The target is an ABC transporter ATP-binding protein from Gammaproteobacteria.

Target sequence: MKKIINHTLLMFLLFVSKSSFAADTYISGKLVDITSVQQGLLIRIEGYQVPTTCPNPHNWGWMLIPEENKTMISVALAMWTQGKTNATIYTSGTKSGFCQVEQYDPHH

Starting nanobody, numbered sequentially along its chain: QVKLEESGGGLVQAGGSLRLSCAASGSVSDILRVGWFRQAPGKEREFVADIRWSSGRAYYADSVKGRFTIYRDNYKNTVYLQMNSLKPEDTAVYYCNALLSNSLKLYWGQGTQVTVSS

Co-folded model of the target and the binder:
Amino acid sequence: MKKIINHTLLMFLLFVSKSSFAADTYISGKLVDITSVQQGLLIRIEGYQVPTTCPNPHNWGWMLIPEENKTMISVALAMWTQGKTNATIYTSGTKSGFCQVEQYDPHH
Amino acid sequence: QVKLEESGGGLVQAGGSLRLSCAASGSVSDILRVGWFRQAPGKEREFVADIRWSSGRAYYADSVKGRFTIYRDNYKNTVYLQMNSLKPEDTAVYYCNALLSNSLKLYWGQGTQVTVSS
């Protein structure tokens, strides 16, 4: 009886852990790398993770602020040059094969 | 338009060292970054290290800091991963990858096996 209950509970826990958890469209962290390309600004945070709703192509951690989002790029660069690189990054979909940044929200 | 060939993998005892090579050919002037990634059986592929092609500035995953060094020879289109103080947990297939600046296309090598015996 106890063994059966334990195995059933363990199977249920594994099932629940594999069930879709509400995926986050954001991630918070310290910006550690940027590079400017024709398509916009590629950024990544310490730990090289992306929001769970977003693909992490090749597990490299790149996210793209599209070049048309000039205000967001300007905010990211301004904070970068000041060394104030903690932020929450919101994403929606992909662009050029990378997680597309929807909002760059600096904080400390 | 970039081809990558890894080499230097093999069997080594714990505490030993290996140097991996990633030789790039083709449109190498377009390379922005070269990275090393590894995948152990039954695990997700994980980032190990990468390097800015132009400047040689390197970035490391926490699990390898102080043990691994990524670098590029000034006269070669080759990126190296020097792996020291190897542990059984470093056993994996190691892949190099190149990110191209103009297209944002990613190119993978074929992988090289590293096996660290205890």

Every structure and binding effect here is computed rather than measured.

## Trial 1: L104A

We begin with L104A in the nanobody's CDR3, and computed binding goes up. The leucine lies against the target's Val37, Gln39 and Phe98, while alanine keeps only Phe98. Elsewhere, the binder's Asp50 gains a hydrogen bond to target Tyr48, and binder Tyr59 leaves target Asp33. Perhaps the smaller side chain lets the whole nanobody settle differently. This becomes the running best.

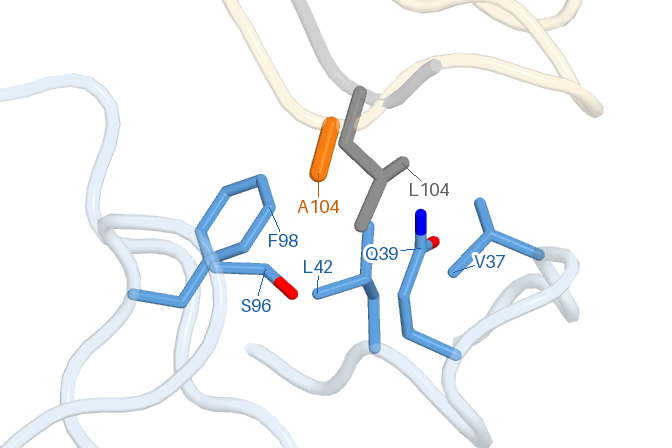
L104A, with the old side chain in gray, the new one in orange, and target residues including Val37, Gln39 and Phe98 in blue. In every panel, a dashed line is a polar contact in that particular model; the text follows the consensus of the predictions, so the two can differ.

## Trial 2: Y59I

Y59I, in CDR2, is computed to be unfavorable. The tyrosine hydrogen-bonds to the backbone of target Gly47 and rests on target Tyr48. Isoleucine cannot make that bond and only grazes the surface, which may explain the loss. We keep the tyrosine.

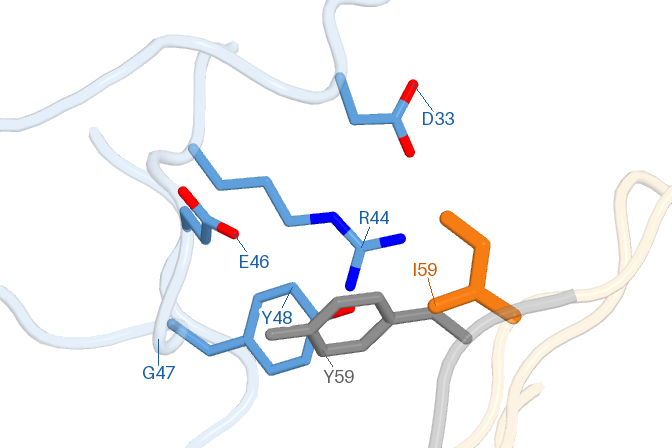
Y59I beside target Asp33, Arg44, Gly47 and Tyr48.

## Trial 3: S101Y and L106A

Pair S101Y with L106A, both in CDR3, and computed binding goes down sharply. Binder position 101 loses its backbone hydrogen bond with target Gln38, and the new ring finds little to hold. Alanine at 106 no longer reaches target Trp60, which the leucine covers. Either loss could matter, and neither mutation is kept.

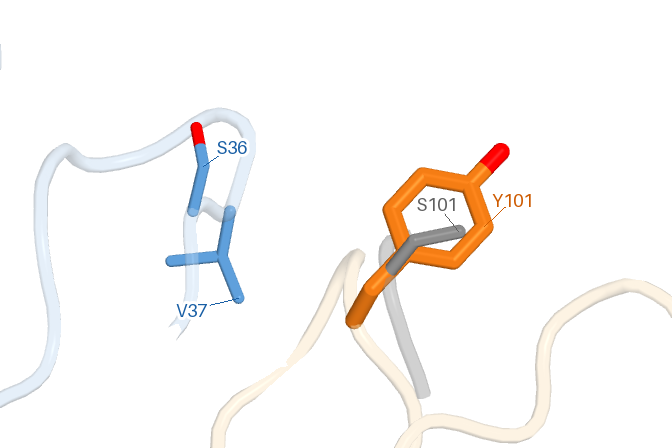
S101Y near target Ser36 and Val37.

## Trial 4: G35N and Y59H

G35N in CDR1 with Y59H in CDR2 is predicted to be very damaging. The variant has no reliable pose, so we can reason only from the running best. There, binder Gly35 just brushes target Trp60, so asparagine might crowd it, while histidine might not reproduce the tyrosine's bond to target Gly47.

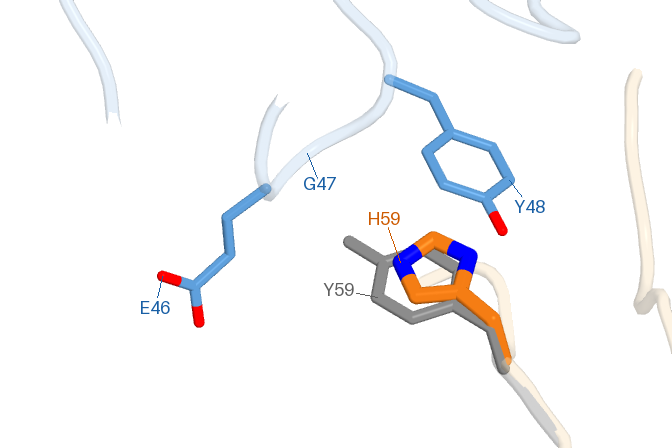
Y59H laid onto the earlier design's pose, with target Glu46, Gly47 and Tyr48.

## Trial 5: L32T and Y59I

Now Y59I returns alongside L32T in CDR1, and the pair is expected to hurt. Threonine turns a nonpolar contact with target Thr35 into a hydrogen bond. Isoleucine rests on target Tyr48 but lacks the bond to Gly47, and binder Ala104 shifts from target Phe98 to Val37. The new bond apparently fails to offset the other changes, so the running best stands.

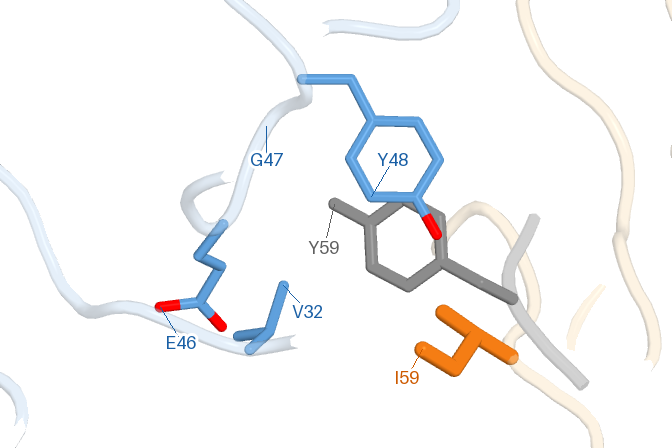
Y59I among target Val32, Glu46, Gly47 and Tyr48.

## Trial 6: A98W and S101I

With A98W and S101I in CDR3, computed binding drops a long way. In the running best, binder Ala98 sits at the edge of target Trp60, and binder Ser101 bonds backbone to backbone with target Gln38. The added bulk may not fit, but the variant cannot be placed with confidence, so that remains a guess.

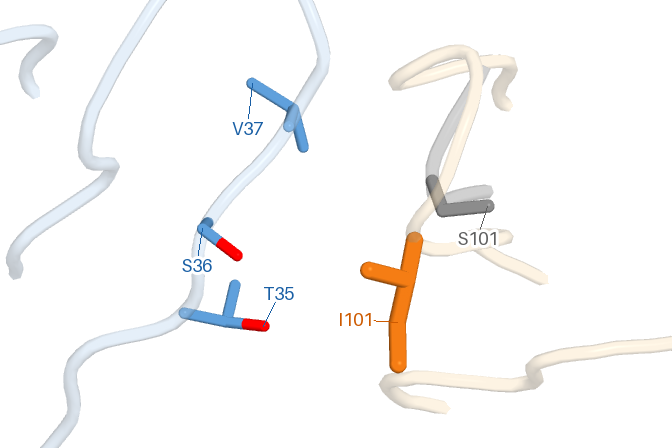
S101I overlaid on the earlier design's pose, near target Thr35, Ser36 and Val37.

## Trial 7: L32F and L99N

Together, L32F and L99N are predicted to be very harmful, and again no dependable pose emerges. The binder's Leu99, in CDR3, nestles against target Leu42, Trp60 and Trp62, a greasy patch that would probably suit asparagine poorly. Phenylalanine also adds bulk where binder Leu32 meets target Thr35, so we cannot blame either mutation alone.

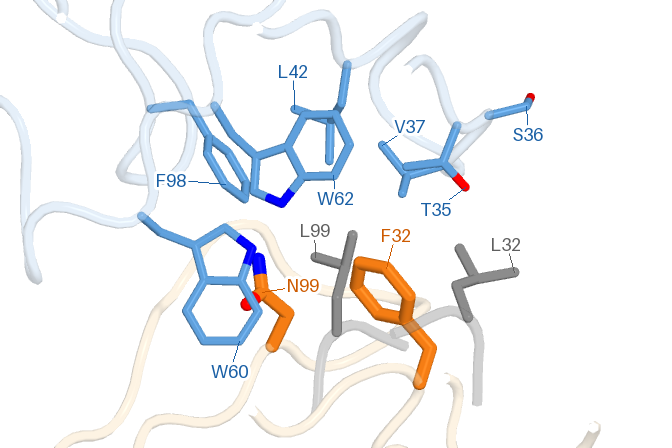
L99N and L32F with target Thr35, Leu42, Trp60 and Trp62.

## Trial 8: L32A and S101R

L32A plus S101R is computed to be unfavorable. Alanine retains only a trace of the leucine's contact with target Thr35, while arginine preserves the backbone bond to target Gln38. The cost may lie in the thinner packing or in accommodating a long, charged side chain. The running best still carries only L104A.

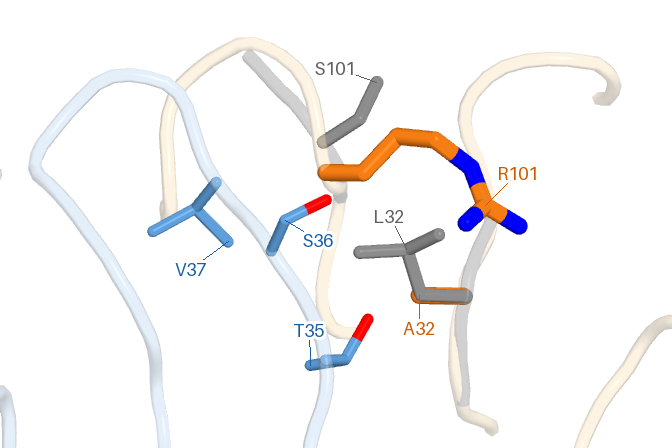
S101R and L32A along target Thr35, Ser36 and Val37.

## Trial 9: L32V and L106I

Next come L32V and L106I, a combination predicted to be advantageous. Valine only skims target Thr35 and Ser36, while isoleucine maintains the leucine's contact with target Trp60. The binder's Arg45 gains a backbone hydrogen bond to target His58, and its Arg52 bonds to the backbone of target Ile34. Yet binder Asp50 leaves target Tyr48 and approaches the like-charged target Asp33, so the contacts offer no simple explanation. Both mutations join the running best.

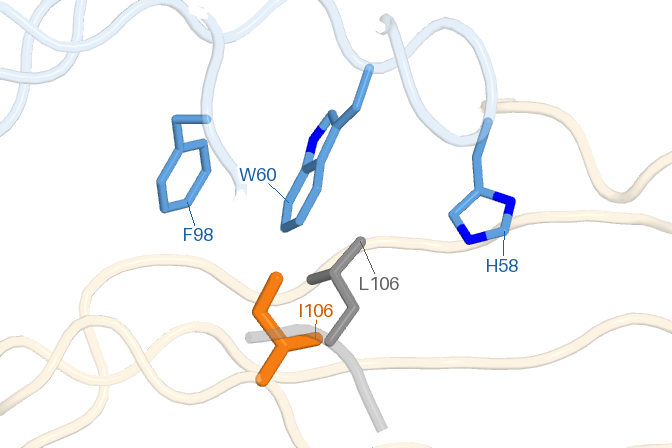
L106I beside target His58, Trp60 and Phe98.

## Trial 10: V32I and S101I

V32I with S101I sends computed binding steeply down. Binder Ile32 restores packing against target Thr35, and binder Ile101 keeps the backbone bond to target Gln38, so nothing local accounts for the drop. Farther off, the framework's Phe37 and Arg45 lose contacts with target His58, which may be where the cost arises.

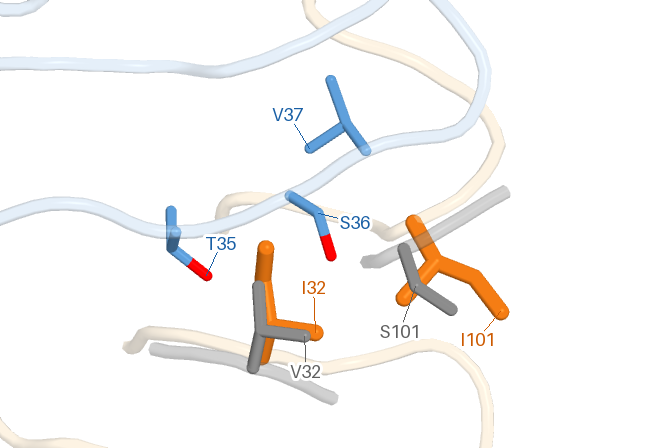
S101I and V32I with target Thr35, Ser36 and Val37.

## Trial 11: D50G and R52E

In CDR2, D50G and R52E are expected to hurt badly. In the running best, binder Asp50 forms a salt bridge with target Arg44 and a hydrogen bond to target Trp60, while binder Arg52 pairs with target Asp33. Glycine removes the first side chain, and glutamate would set acid against acid. That is a plausible cause, though we have no trustworthy pose to check.

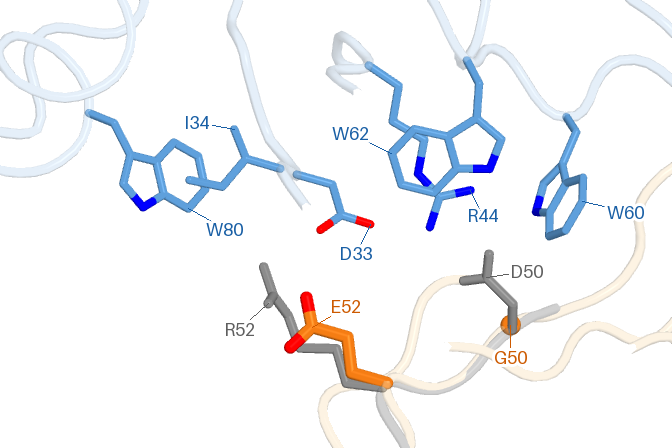
D50G and R52E laid onto the earlier design's pose, with target Asp33, Ile34, Arg44 and Trp60.

## Trial 12: L99F and S101N

The CDR3 pair L99F and S101N is computed to be highly unfavorable. In the running best, binder Leu99 lightly touches target Leu42, Trp60 and Phe98. A rigid ring might fit poorly there, or asparagine might disturb the loop where it bonds to target Gln38. The variant's placement is too uncertain to tell.

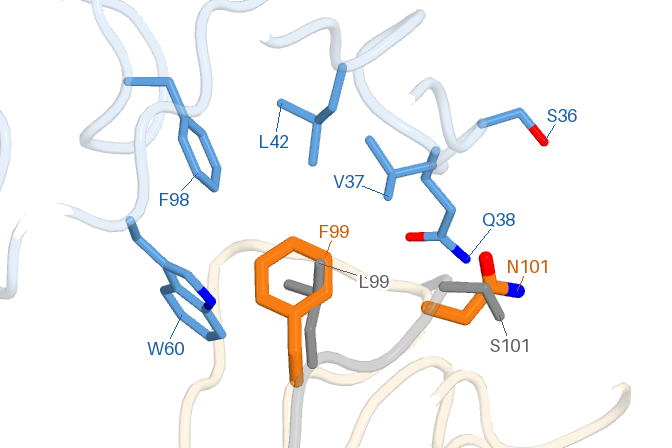
L99F and S101N near target Gln38, Leu42, Trp60 and Phe98.

## Trial 13: S101L

S101L on its own is predicted to be harmful. The backbone bond to target Gln38 survives, although binder Tyr59 loses its bond to the backbone of target Val32. Here we can attribute the cost to position 101. Since its contact uses the backbone, a larger side chain may add little and make the loop harder to seat. Serine stays.

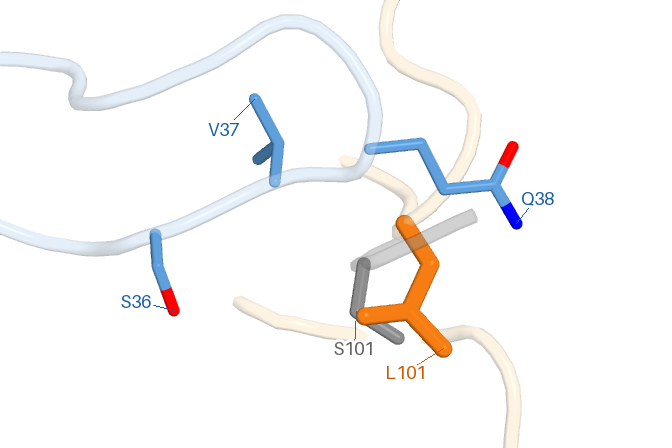
S101L beside target Ser36, Val37 and Gln38.

## Trial 14: D50N and Y59L

Combine D50N with Y59L, and computed binding falls far below the running best. Asparagine lacks the charge that pairs binder Asp50 with target Arg44. Leucine lacks the hydroxyl available to binder Tyr59, which now bonds to target Asp33 and the Val32 backbone. Without a credible pose, these remain possible causes only.

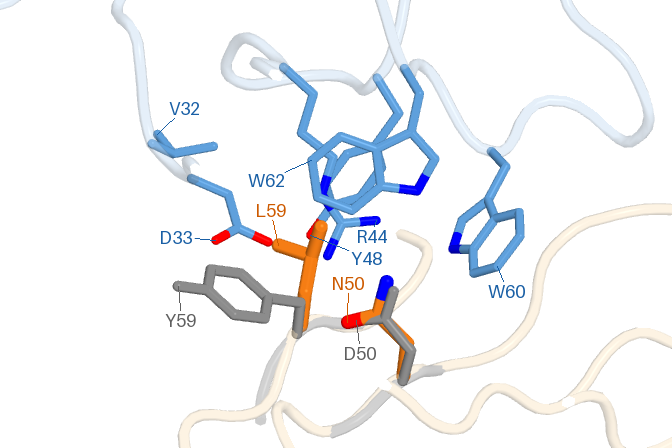
Y59L and D50N overlaid on the earlier design's pose, with target Val32, Asp33, Arg44 and Trp60.

## Trial 15: R52K and N97D

R52K in CDR2 with N97D in CDR3 is predicted to be damaging. Lysine keeps the positive charge but holds neither the arginine's salt bridge to target Asp33 nor its bond to target Ile34. Aspartate trades packing against target Trp60 for a hydrogen bond to target His58. We cannot separate these effects, and the running best is unchanged.

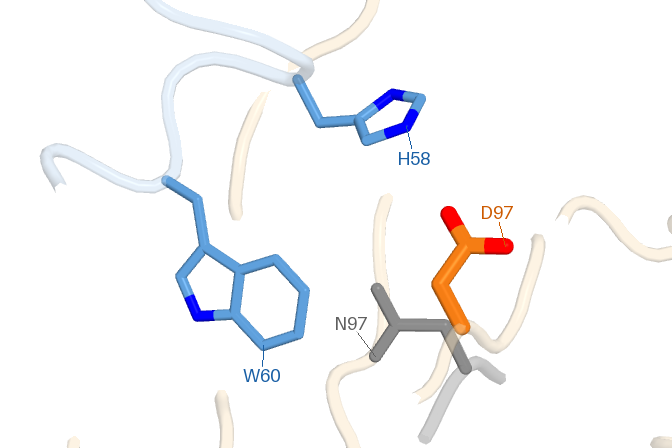
N97D with target His58 and Trp60.

## Trial 16: I106Y

The single mutation I106Y is expected to hurt a great deal. Isoleucine contacts target Trp60, and tyrosine reaches Trp62 and Phe98 as well. However, the binder's Arg45, Arg52 and Tyr59 lose hydrogen bonds to target His58, Ile34 and Val32, respectively. The larger ring may gain its local contacts by displacing the rest of the nanobody.

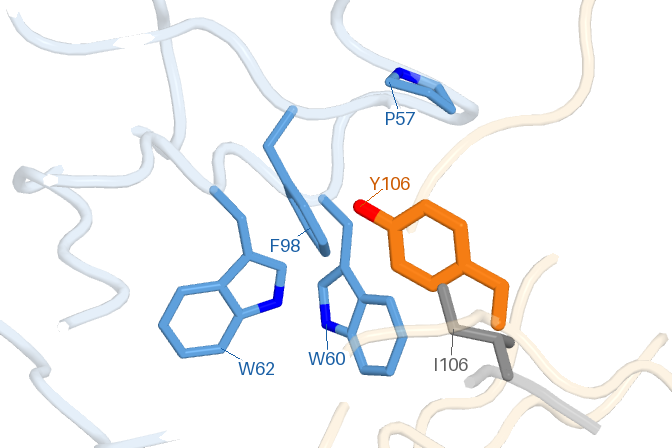
I106Y among target Pro57, Trp60, Trp62 and Phe98.

## Trial 17: Y59D and A104F

With Y59D and A104F, computed binding goes down heavily. Aspartate gives up the tyrosine's contacts with target Val32, Asp33 and Arg44 and bonds to target Tyr48 instead. Phenylalanine lies against target Gln39 and Ser96, losing the alanine's contacts with Val37 and Phe98 and its backbone bond to Gln39. This fits a preference for a small residue at 104, although the aspartate may share the blame.

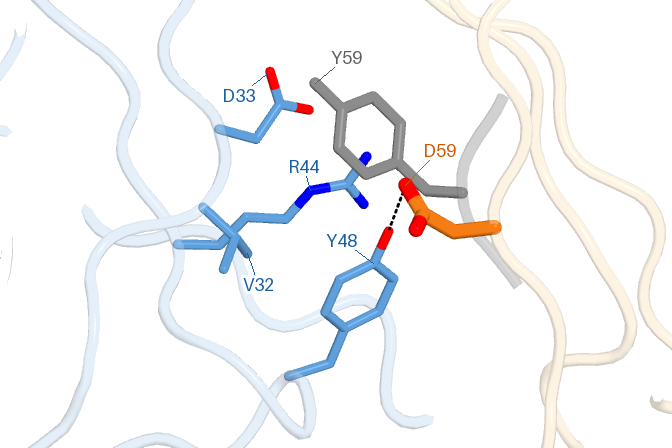
Y59D near target Val32, Asp33, Arg44 and Tyr48.

## Trial 18: R52N and Y59S

R52N and Y59S, both in CDR2, are together predicted to be helpful. Asparagine gives up the salt bridge to target Asp33 and makes no lasting contact. Serine loses the tyrosine's hydrogen bonds and merely brushes target Asp33, Arg44 and Tyr48.

Meanwhile, CDR1 rearranges. Binder Val32 settles against target Thr35, and binder Arg33 loses its own salt bridge to target Asp33 while gaining a hydrogen bond to target Thr35 and contact with target Trp60. Shorter CDR2 side chains may permit a better overall fit, though the contacts alone do not establish that. We keep both mutations.

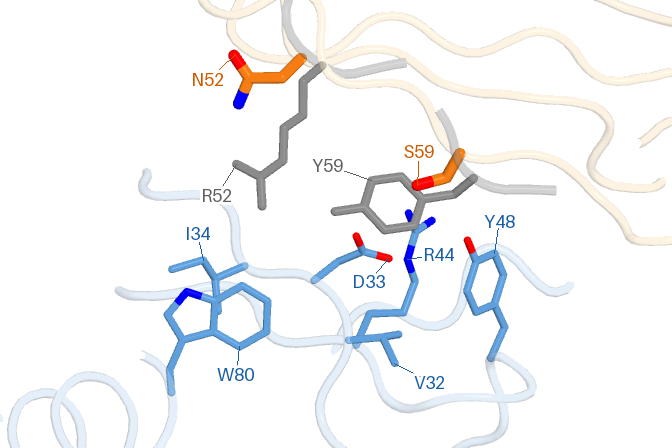
Y59S and R52N with target Asp33, Ile34, Arg44 and Tyr48.

## The resulting design

The design from trial 18 is the overall best. It carries L32V, R52N, Y59S, L104A and L106I, and its computed binding is far better than that of the starting nanobody.

Final sequence: QVKLEESGGGLVQAGGSLRLSCAASGSVSDIVRVGWFRQAPGKEREFVADINWSSGRASYADSVKGRFTIYRDNYKNTVYLQMNSLKPEDTAVYYCNALLSNSAKIYWGQGTQVTVSS

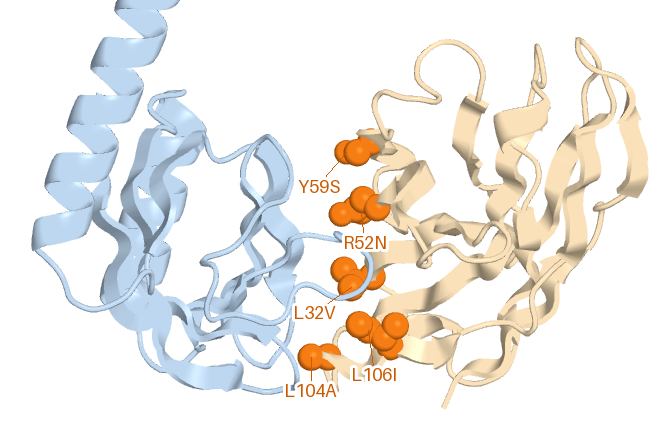
The whole final complex, with the target in pale blue, the binder in pale orange, and side chains that differ from the start as orange spheres.

So what does this target want? The predictions favor a binder that surrounds target Trp60, here with Arg33, Phe37, Phe47, Asn97 and Ile106, and holds target His58 with framework residues Phe37, Arg45, Phe47 and Trp108. They also favor keeping binder Asp50 opposite target Arg44 and a leucine at binder position 99, although neither was changed alone.

Along target Gln38 and Gln39, the binder's positions 101, 102 and 104 bond through their backbones, and small side chains fare best at 101 and 104: serine and alanine. Modest aliphatic residues are favored at binder positions 32 and 106, with valine and isoleucine succeeding as a pair. Short polar residues at 52 and 59 are likewise favored together, so a salt bridge to target Asp33 appears dispensable.

The predictions argue against bulk at binder positions 101 and 104, tyrosine at 106, isoleucine at 59, and probably any loss of the charge at 50. Above all, they favor side chains that fit the whole interface over those that simply touch more of the target.